# A nanobody meets the helices of an ABM domain

The target is an ABM domain-containing protein from Alteromonadales: MQVLELVTFKAKAGTSHEKIIELNELVMEKVKEFQGFIYRSLCYQSTNQSWIDVVYWQDEASAKLAQEQFMQSEVCQQLMSVIDVESTQLQHADILLSSCTQESEQSG

The starting nanobody is: EVQLVESGGGLVQAGGSLRLSCAASGSPGEILVMGWYRQAPGKQRVVVASISSRGNTYYSNSVKGRFTISRDNAKNTVYLQMNSLKPEDTAVYYCWLFNDGWRFYWGQGTQVTVSS

This is the structural model for those sequences.
């Protein structure tokens, strides 16, 4: 079952949008190499000053392994230095319908 | 409630050794990664080392070869053996964990002071 991974976080005071985006471009290149990666969007919600990272994985096992690998990467360490780690929340949900990927339902 | 309790910090001369430990209590669930950060006065918090539930380790370049991280999964405990300590290792060392419920937890920190 394909899964959604939803991450929300806030930046530390004084950290620019440009810095968060630059680090997340590095995150994107790393995450795209992980087995089971499907899709990622990084978003910003100005009303709450919150960042939202949406990731699709082929299955729960892929998501879990990717998290373990990412949490030990150099780029994750750089990101954690500029975000409010206590604000971070992660959720998984089963993807039941999606128009974003052609392989999620094998309906090409 | 998950709590992390660090121990093993203190004052040591340069070239000396310390062993930090950190036990997670409460109901932490399946712990995927445990690790250590440190924060020197006036500096940002930086990663020192981490270890996954599968035993994969990471070390920052500044401590590689001198520090060894290990964990006891049955006791939900992580250890940091710090050898060949230098004055620049002086910092508050924080234990942290990341679990299968997608939560981060942090300890209160333990002071390590290395005199020259």

In the starting model, the nanobody lies across a largely helical surface. Its CDR1 and CDR2 loops meet a polar stretch of the target that includes K64, E68, Q72 and E74. Aromatic residues in and just after CDR3 reach the target's M71, M80, V85 and the strand residue L90. Numbering runs sequentially along each chain, without an antibody scheme.

All structures and binding effects here come from prediction, and none from laboratory measurement. Each trial mutates the incumbent, the best design so far, and is compared with it.

## CDR2 and its neighbors

What happens with S50T in CDR2 and F98L in CDR3? The pair is disfavored by the calculation. In the incumbent, S50 hydrogen-bonds to target Q72 and F98 rests against target Q67, M71 and L90. Leucine may cover that surface less well than a ring, but the variant cannot be placed reliably enough to check.

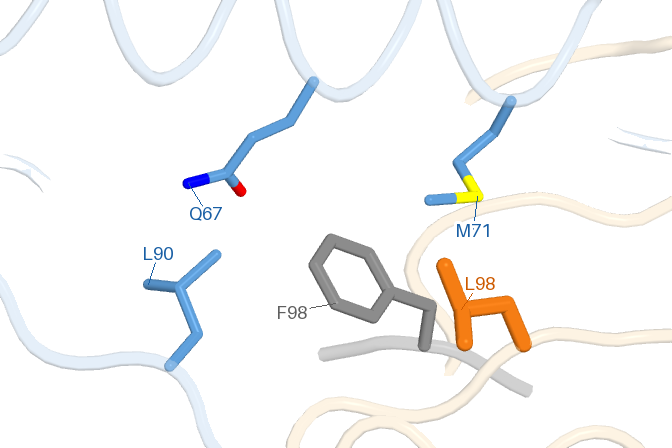
F98L near target Q67, M71 and L90, with the old side chain gray, the new one orange and target residues blue. In every panel, a dashed line is a polar contact in that particular model; the description keeps to bonds found in a majority of the models.

How do T57V and Y58F fare, each removing a hydroxyl from CDR2? Predicted affinity is about the same, and the starting design stays. T57 only grazes target Q72, while Y58 lies against target E74 and Q77 and hydrogen-bonds to E74. Phenylalanine cannot make that bond, so it may be dispensable, although the new pose is uncertain.

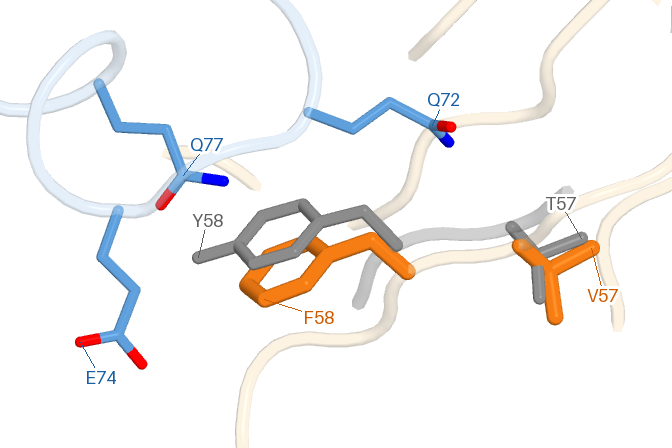
Y58F and T57V beside target Q72, E74 and Q77.

What about V33F, Y58N and G101Q, spread over all three loops? They make a poorer predicted binder, with no dependable pose. V33 sits against target E68, where a ring could be too bulky. Y58N removes the ring lying on target E74 and Q77, while G101 has no stable contact to lose.

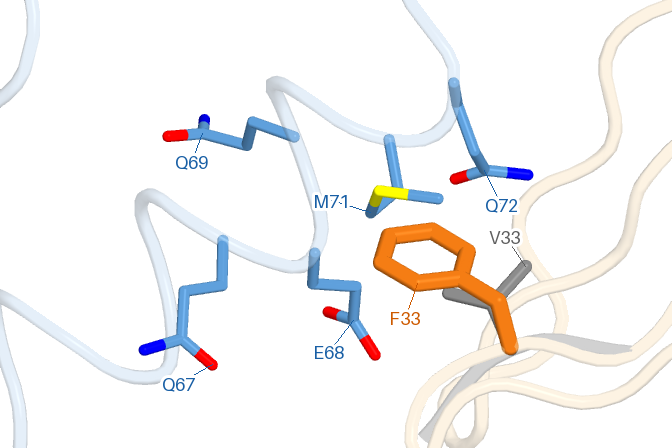
V33F, overlaid on the earlier pose, near target E68, M71 and Q72.

Where do L32D, S52H and R103H lead? Predicted affinity is lower. The binder's L32 touches target K64, S52 touches E68, and R103 just brushes Q89. Aspartate might pair with the lysine, but it also brings negative charge near E68. With the variant's position unresolved, the cause stays open.

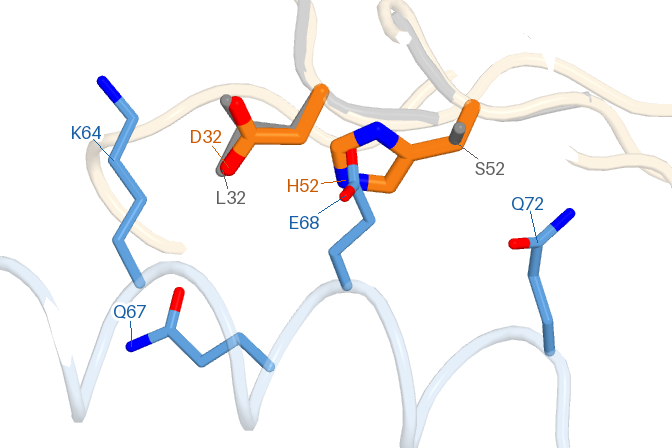
S52H and L32D, overlaid on the earlier pose, near target K64 and E68.

How does the model treat L32M with I51P? It disfavors them and settles on no clear pose. Methionine preserves the nonpolar character of the residue facing target K64. I51 hardly reaches target Q72, but proline removes a backbone NH and could distort the start of CDR2.

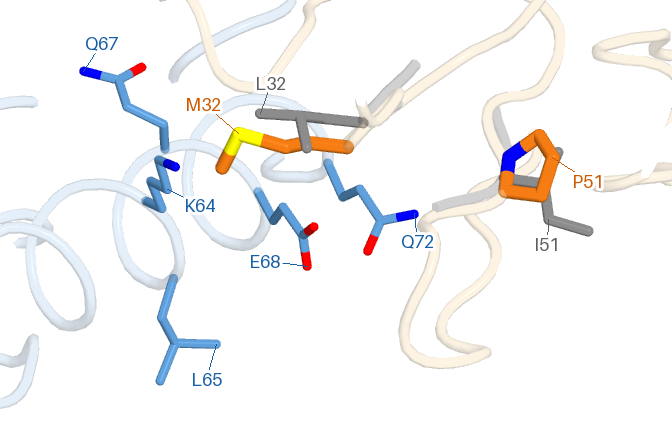
L32M and I51P near target K64, E68 and Q72.

## CDR3 and the surface around M71

What comes of S52R, T57A and W102L? The result is a poorer predicted binder. W102 spreads over target E5, Q67, L90 and H92, a span leucine is unlikely to match. Arginine at 52 could complement target E68, and T57 has little contact to give up, but no reliable pose shows how these effects combine.

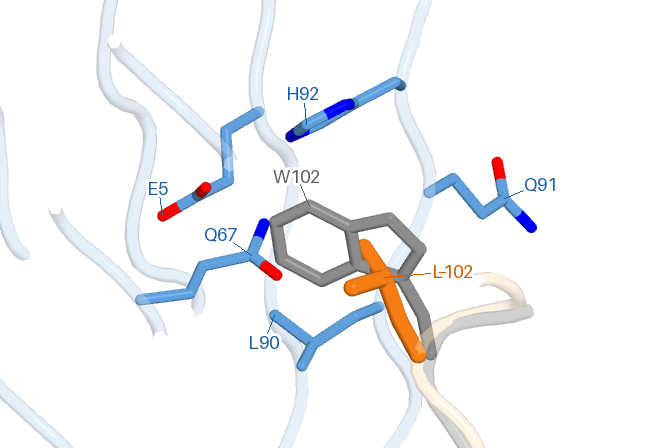
W102L, overlaid on the earlier pose, near target E5, Q67, L90 and H92.

And Y58S, G101T and W102H? The calculation finds little difference, so the starting design remains the incumbent. This is surprising, since Y58 on target E74 and W102 on target L90 both shrink considerably. The old contacts do not explain the tie, and the new ones are uncertain.

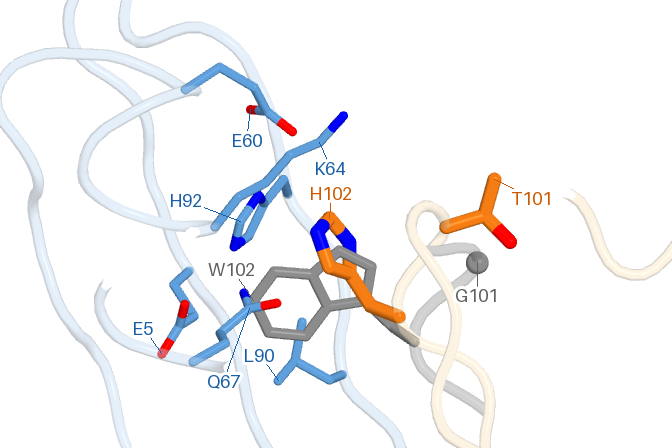
W102H and G101T near target E5, Q67, L90 and H92.

What do L32V in CDR1 and F104Y in CDR3 do? Predicted affinity is far higher, and this design becomes the incumbent. The pose shifts: residue 32 leaves target K64 for E68 and M71. Residue 104 moves from target M71 to Q77, M80 and V85, hydrogen-bonding to Q77. Tyrosine seems well suited here, with a ring for the nonpolar residues and a hydroxyl for the amide.

Elsewhere, binder V33 gains target Q72, and framework R45 and V47 reach S81 and E74. Binder E30 gives up its salt bridge to K64, S53 its hydrogen bond to E68, and W96 its contact with M71. The gain may reflect the whole reseating, and neither mutation can be credited alone.

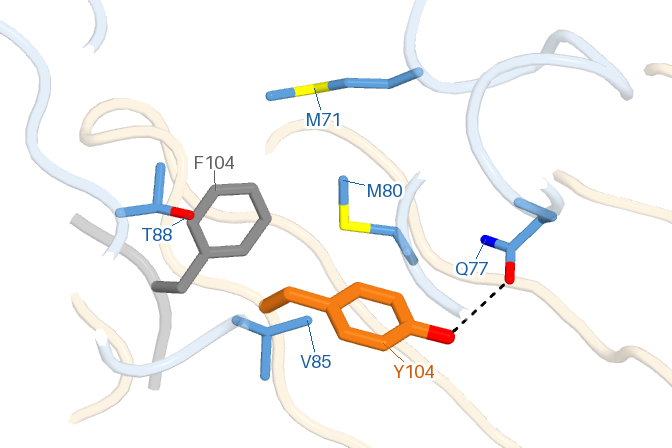
F104Y among target M71, Q77, M80 and V85.

What follows from S50A, T57V and F98S? The calculation strongly disfavors them, and the binder adopts a different pose. Residue 50 trades its hydrogen bond to target Q72 for contact with L65, and residue 57 loses its faint touch on Q72. F98 had covered target M71, C76 and M80, whereas serine bonds to Q69. Removing the ring from that sulfur-rich, nonpolar patch plausibly costs an anchor.

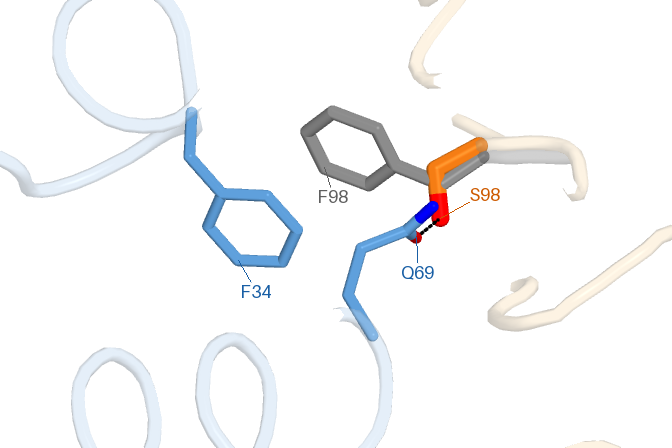
F98S near target F34 and Q69, with the old binder overlaid on the new pose.

How about S50N with F98L? This is a much poorer predicted binder. N50 keeps the hydrogen bond to target Q72, but L98 touches Q67 and M71 without reaching C76 or M80. Binder Y104 also loses target V85. Thinner nonpolar packing is a likely explanation, although asparagine may contribute.

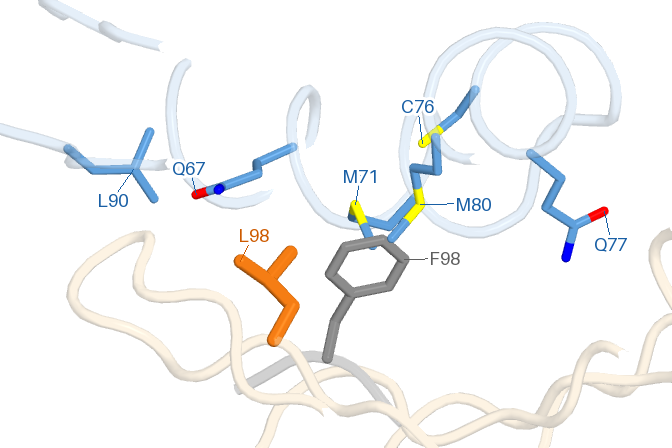
F98L near target Q67, M71, C76 and M80.

What is the effect of T57I, G101Q and W102F? The set is favored by the calculation and carried forward. I57 and Q101, like their predecessors, only skim target Q72 and L90, respectively. F102 retains tryptophan's contacts with target F70, M71 and L90, exchanging Q67 and C76 for M80 and T88. The smaller ring may nest better here, though it is not tested alone.

Binder V47 and R103 also gain hydrogen bonds, to target E74 and the V85 backbone. Those from binder Y58 to E74 and D100 to Q67 disappear.

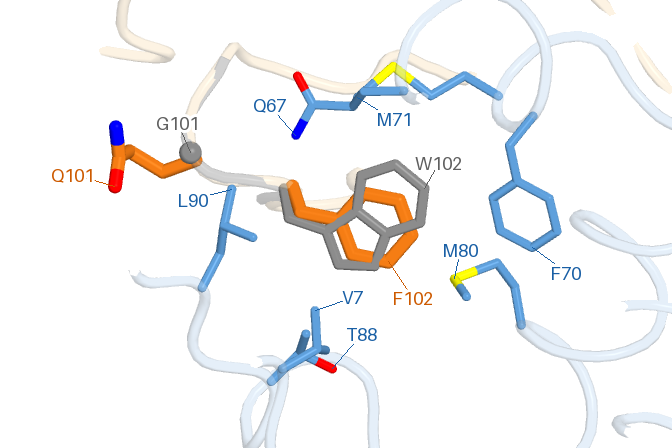
W102F and G101Q near target F70, M71, M80, T88 and L90.

## The polar margins and the CDR1 contact

Where do S52R, Y58Q and Y104E take the design? Predicted affinity falls sharply, and no trustworthy pose emerges. S52 had hydrogen-bonded to target E68, while Y58 only grazed Q72. Glutamate at 104 replaces the ring on target Q77, M80 and V85 with a charge, probably a poor match for that largely nonpolar spot.

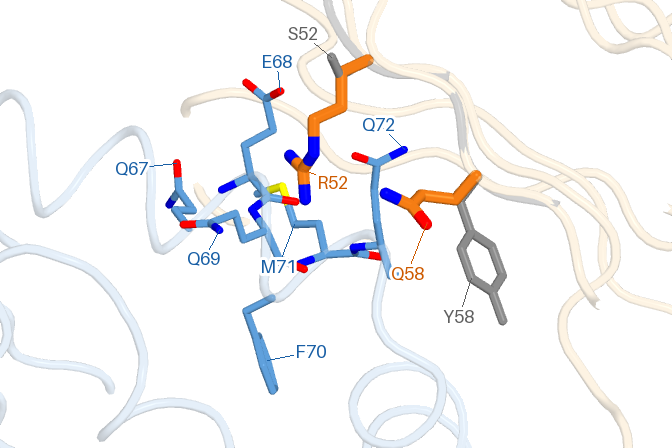
S52R and Y58Q, overlaid on the earlier pose, near target E68 and Q72.

What do S52L, Y58E and R103K bring? They give a better predicted binder, which takes over as incumbent. L52 forgoes serine's hydrogen bond and lies against target E68 and Q72, whose carbon stems can accommodate a nonpolar neighbor. E58 makes fuller contact with Q72. R103 had bonded to the target backbone at V85, E86 and T88, and lysine keeps only the T88 bond.

Binder F102 gains target Q67, while V32 and N56 lose their E68 contacts and V33 loses Q72. Improved packing may outweigh the lost hydrogen bonds, but the mutations cannot be separated.

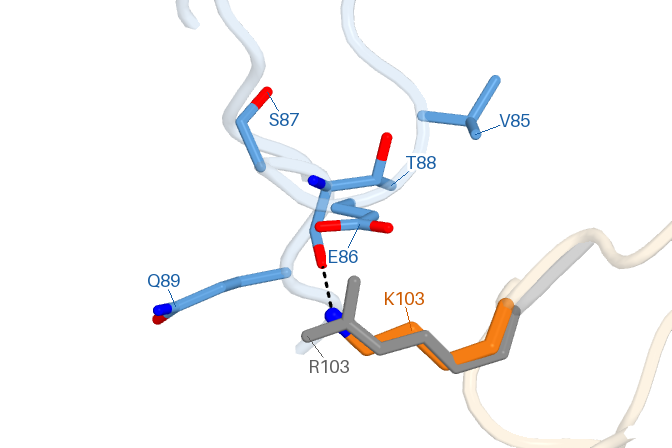
R103K beside target V85, E86 and T88.

How do L52I, F98L and K103S compare? They are heavily disfavored by the calculation, leaving the pose undetermined. Isoleucine changes the branching against target E68 and Q72, and serine is probably too short to reach the T88 backbone. The ring over target M71, C76 and M80 is also gone again.

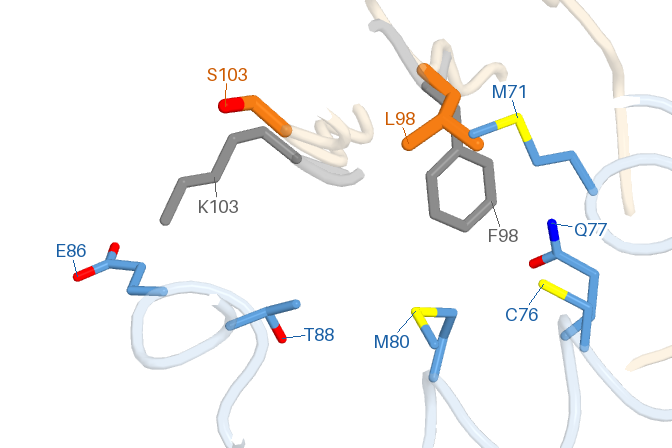
F98L and K103S, overlaid on the earlier pose, near target M71, C76, M80 and T88.

What about V33F, E58K and Y104F? Predicted affinity is far lower. F33 still touches target M71, and K58 adds a bond to the Q72 backbone, but the pose shifts. F104 leaves target Q77, M80 and V85 for M71 and L90. Binder R45 slips from Q77 to V85, and V32 from M71 to E68. This suggests that the tyrosine hydroxyl helps hold the binder in place, though the bulkier F33 could also displace it.

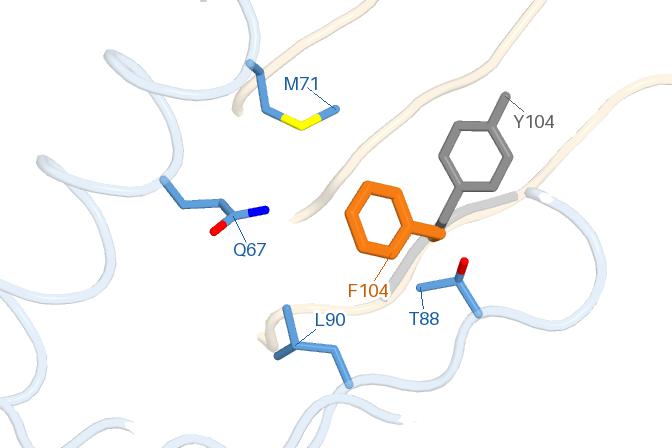
Y104F near target M71 and L90, with the old binder overlaid on the new pose.

And V32L, V33A and R54S? The outcome is a far poorer predicted binder that the model cannot place with confidence. Both valines had rested on target M71, and resizing them may spoil the fit. Serine also cannot replace the salt bridge from binder R54 to target E68.

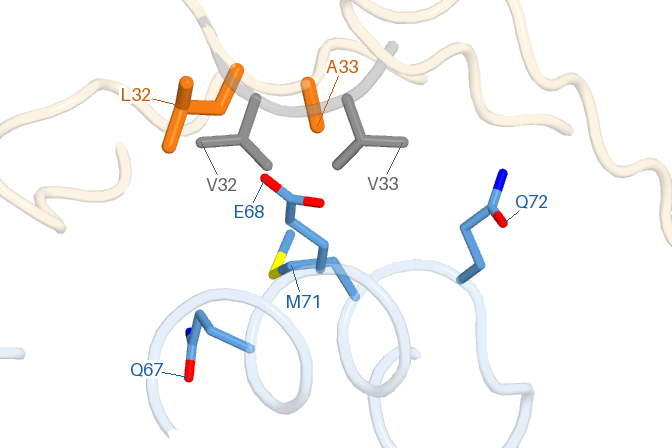
V32L and V33A near target E68, M71 and Q72.

## The interface as a whole

The best design carries L32V, S52L, T57I, Y58E, G101Q, W102F, R103K and F104Y. It is a far better predicted binder than the start, with a confidently modelled interface.

Its sequence is: EVQLVESGGGLVQAGGSLRLSCAASGSPGEIVVMGWYRQAPGKQRVVVASILSRGNIEYSNSVKGRFTISRDNAKNTVYLQMNSLKPEDTAVYYCWLFNDQFKYYWGQGTQVTVSS

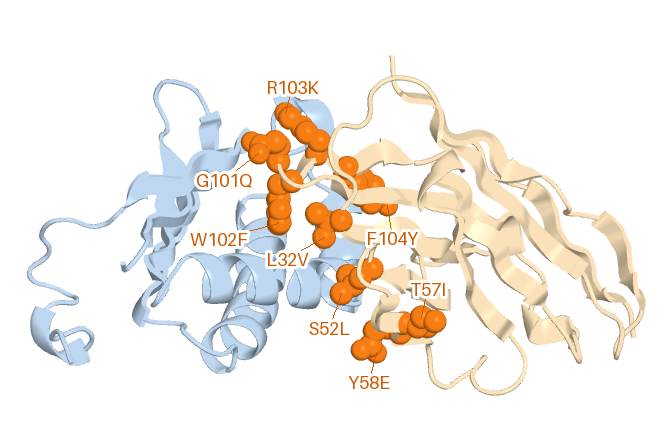
The final complex, with the target pale blue, the binder pale orange and side chains that differ from the start as orange spheres.

The predictions favor aromatic cover for the target's nonpolar patch: binder F98 on M71, C76 and M80, and F102 on F70, M71 and L90. Compact valines at binder positions 32 and 33 also meet M71. At 104 they favor tyrosine, which covers target M80 and V85 while bonding to Q77. The framework contributes too, with R45 at target Q77, V47 at E74 and W106 at V85.

Around that core, the favored design has a small polar S50 for target Q72, a nonpolar L52 along E68 and Q72, a positive R54 for E68, and a long hydrogen-bond donor at 103 for the T88 backbone. Binder position 58 appears more tolerant.

The calculations argue against losing the ring at 98, resizing V33, or replacing Y104 with phenylalanine or glutamate. Every trial combines mutations, so these preferences remain inferences about individual positions.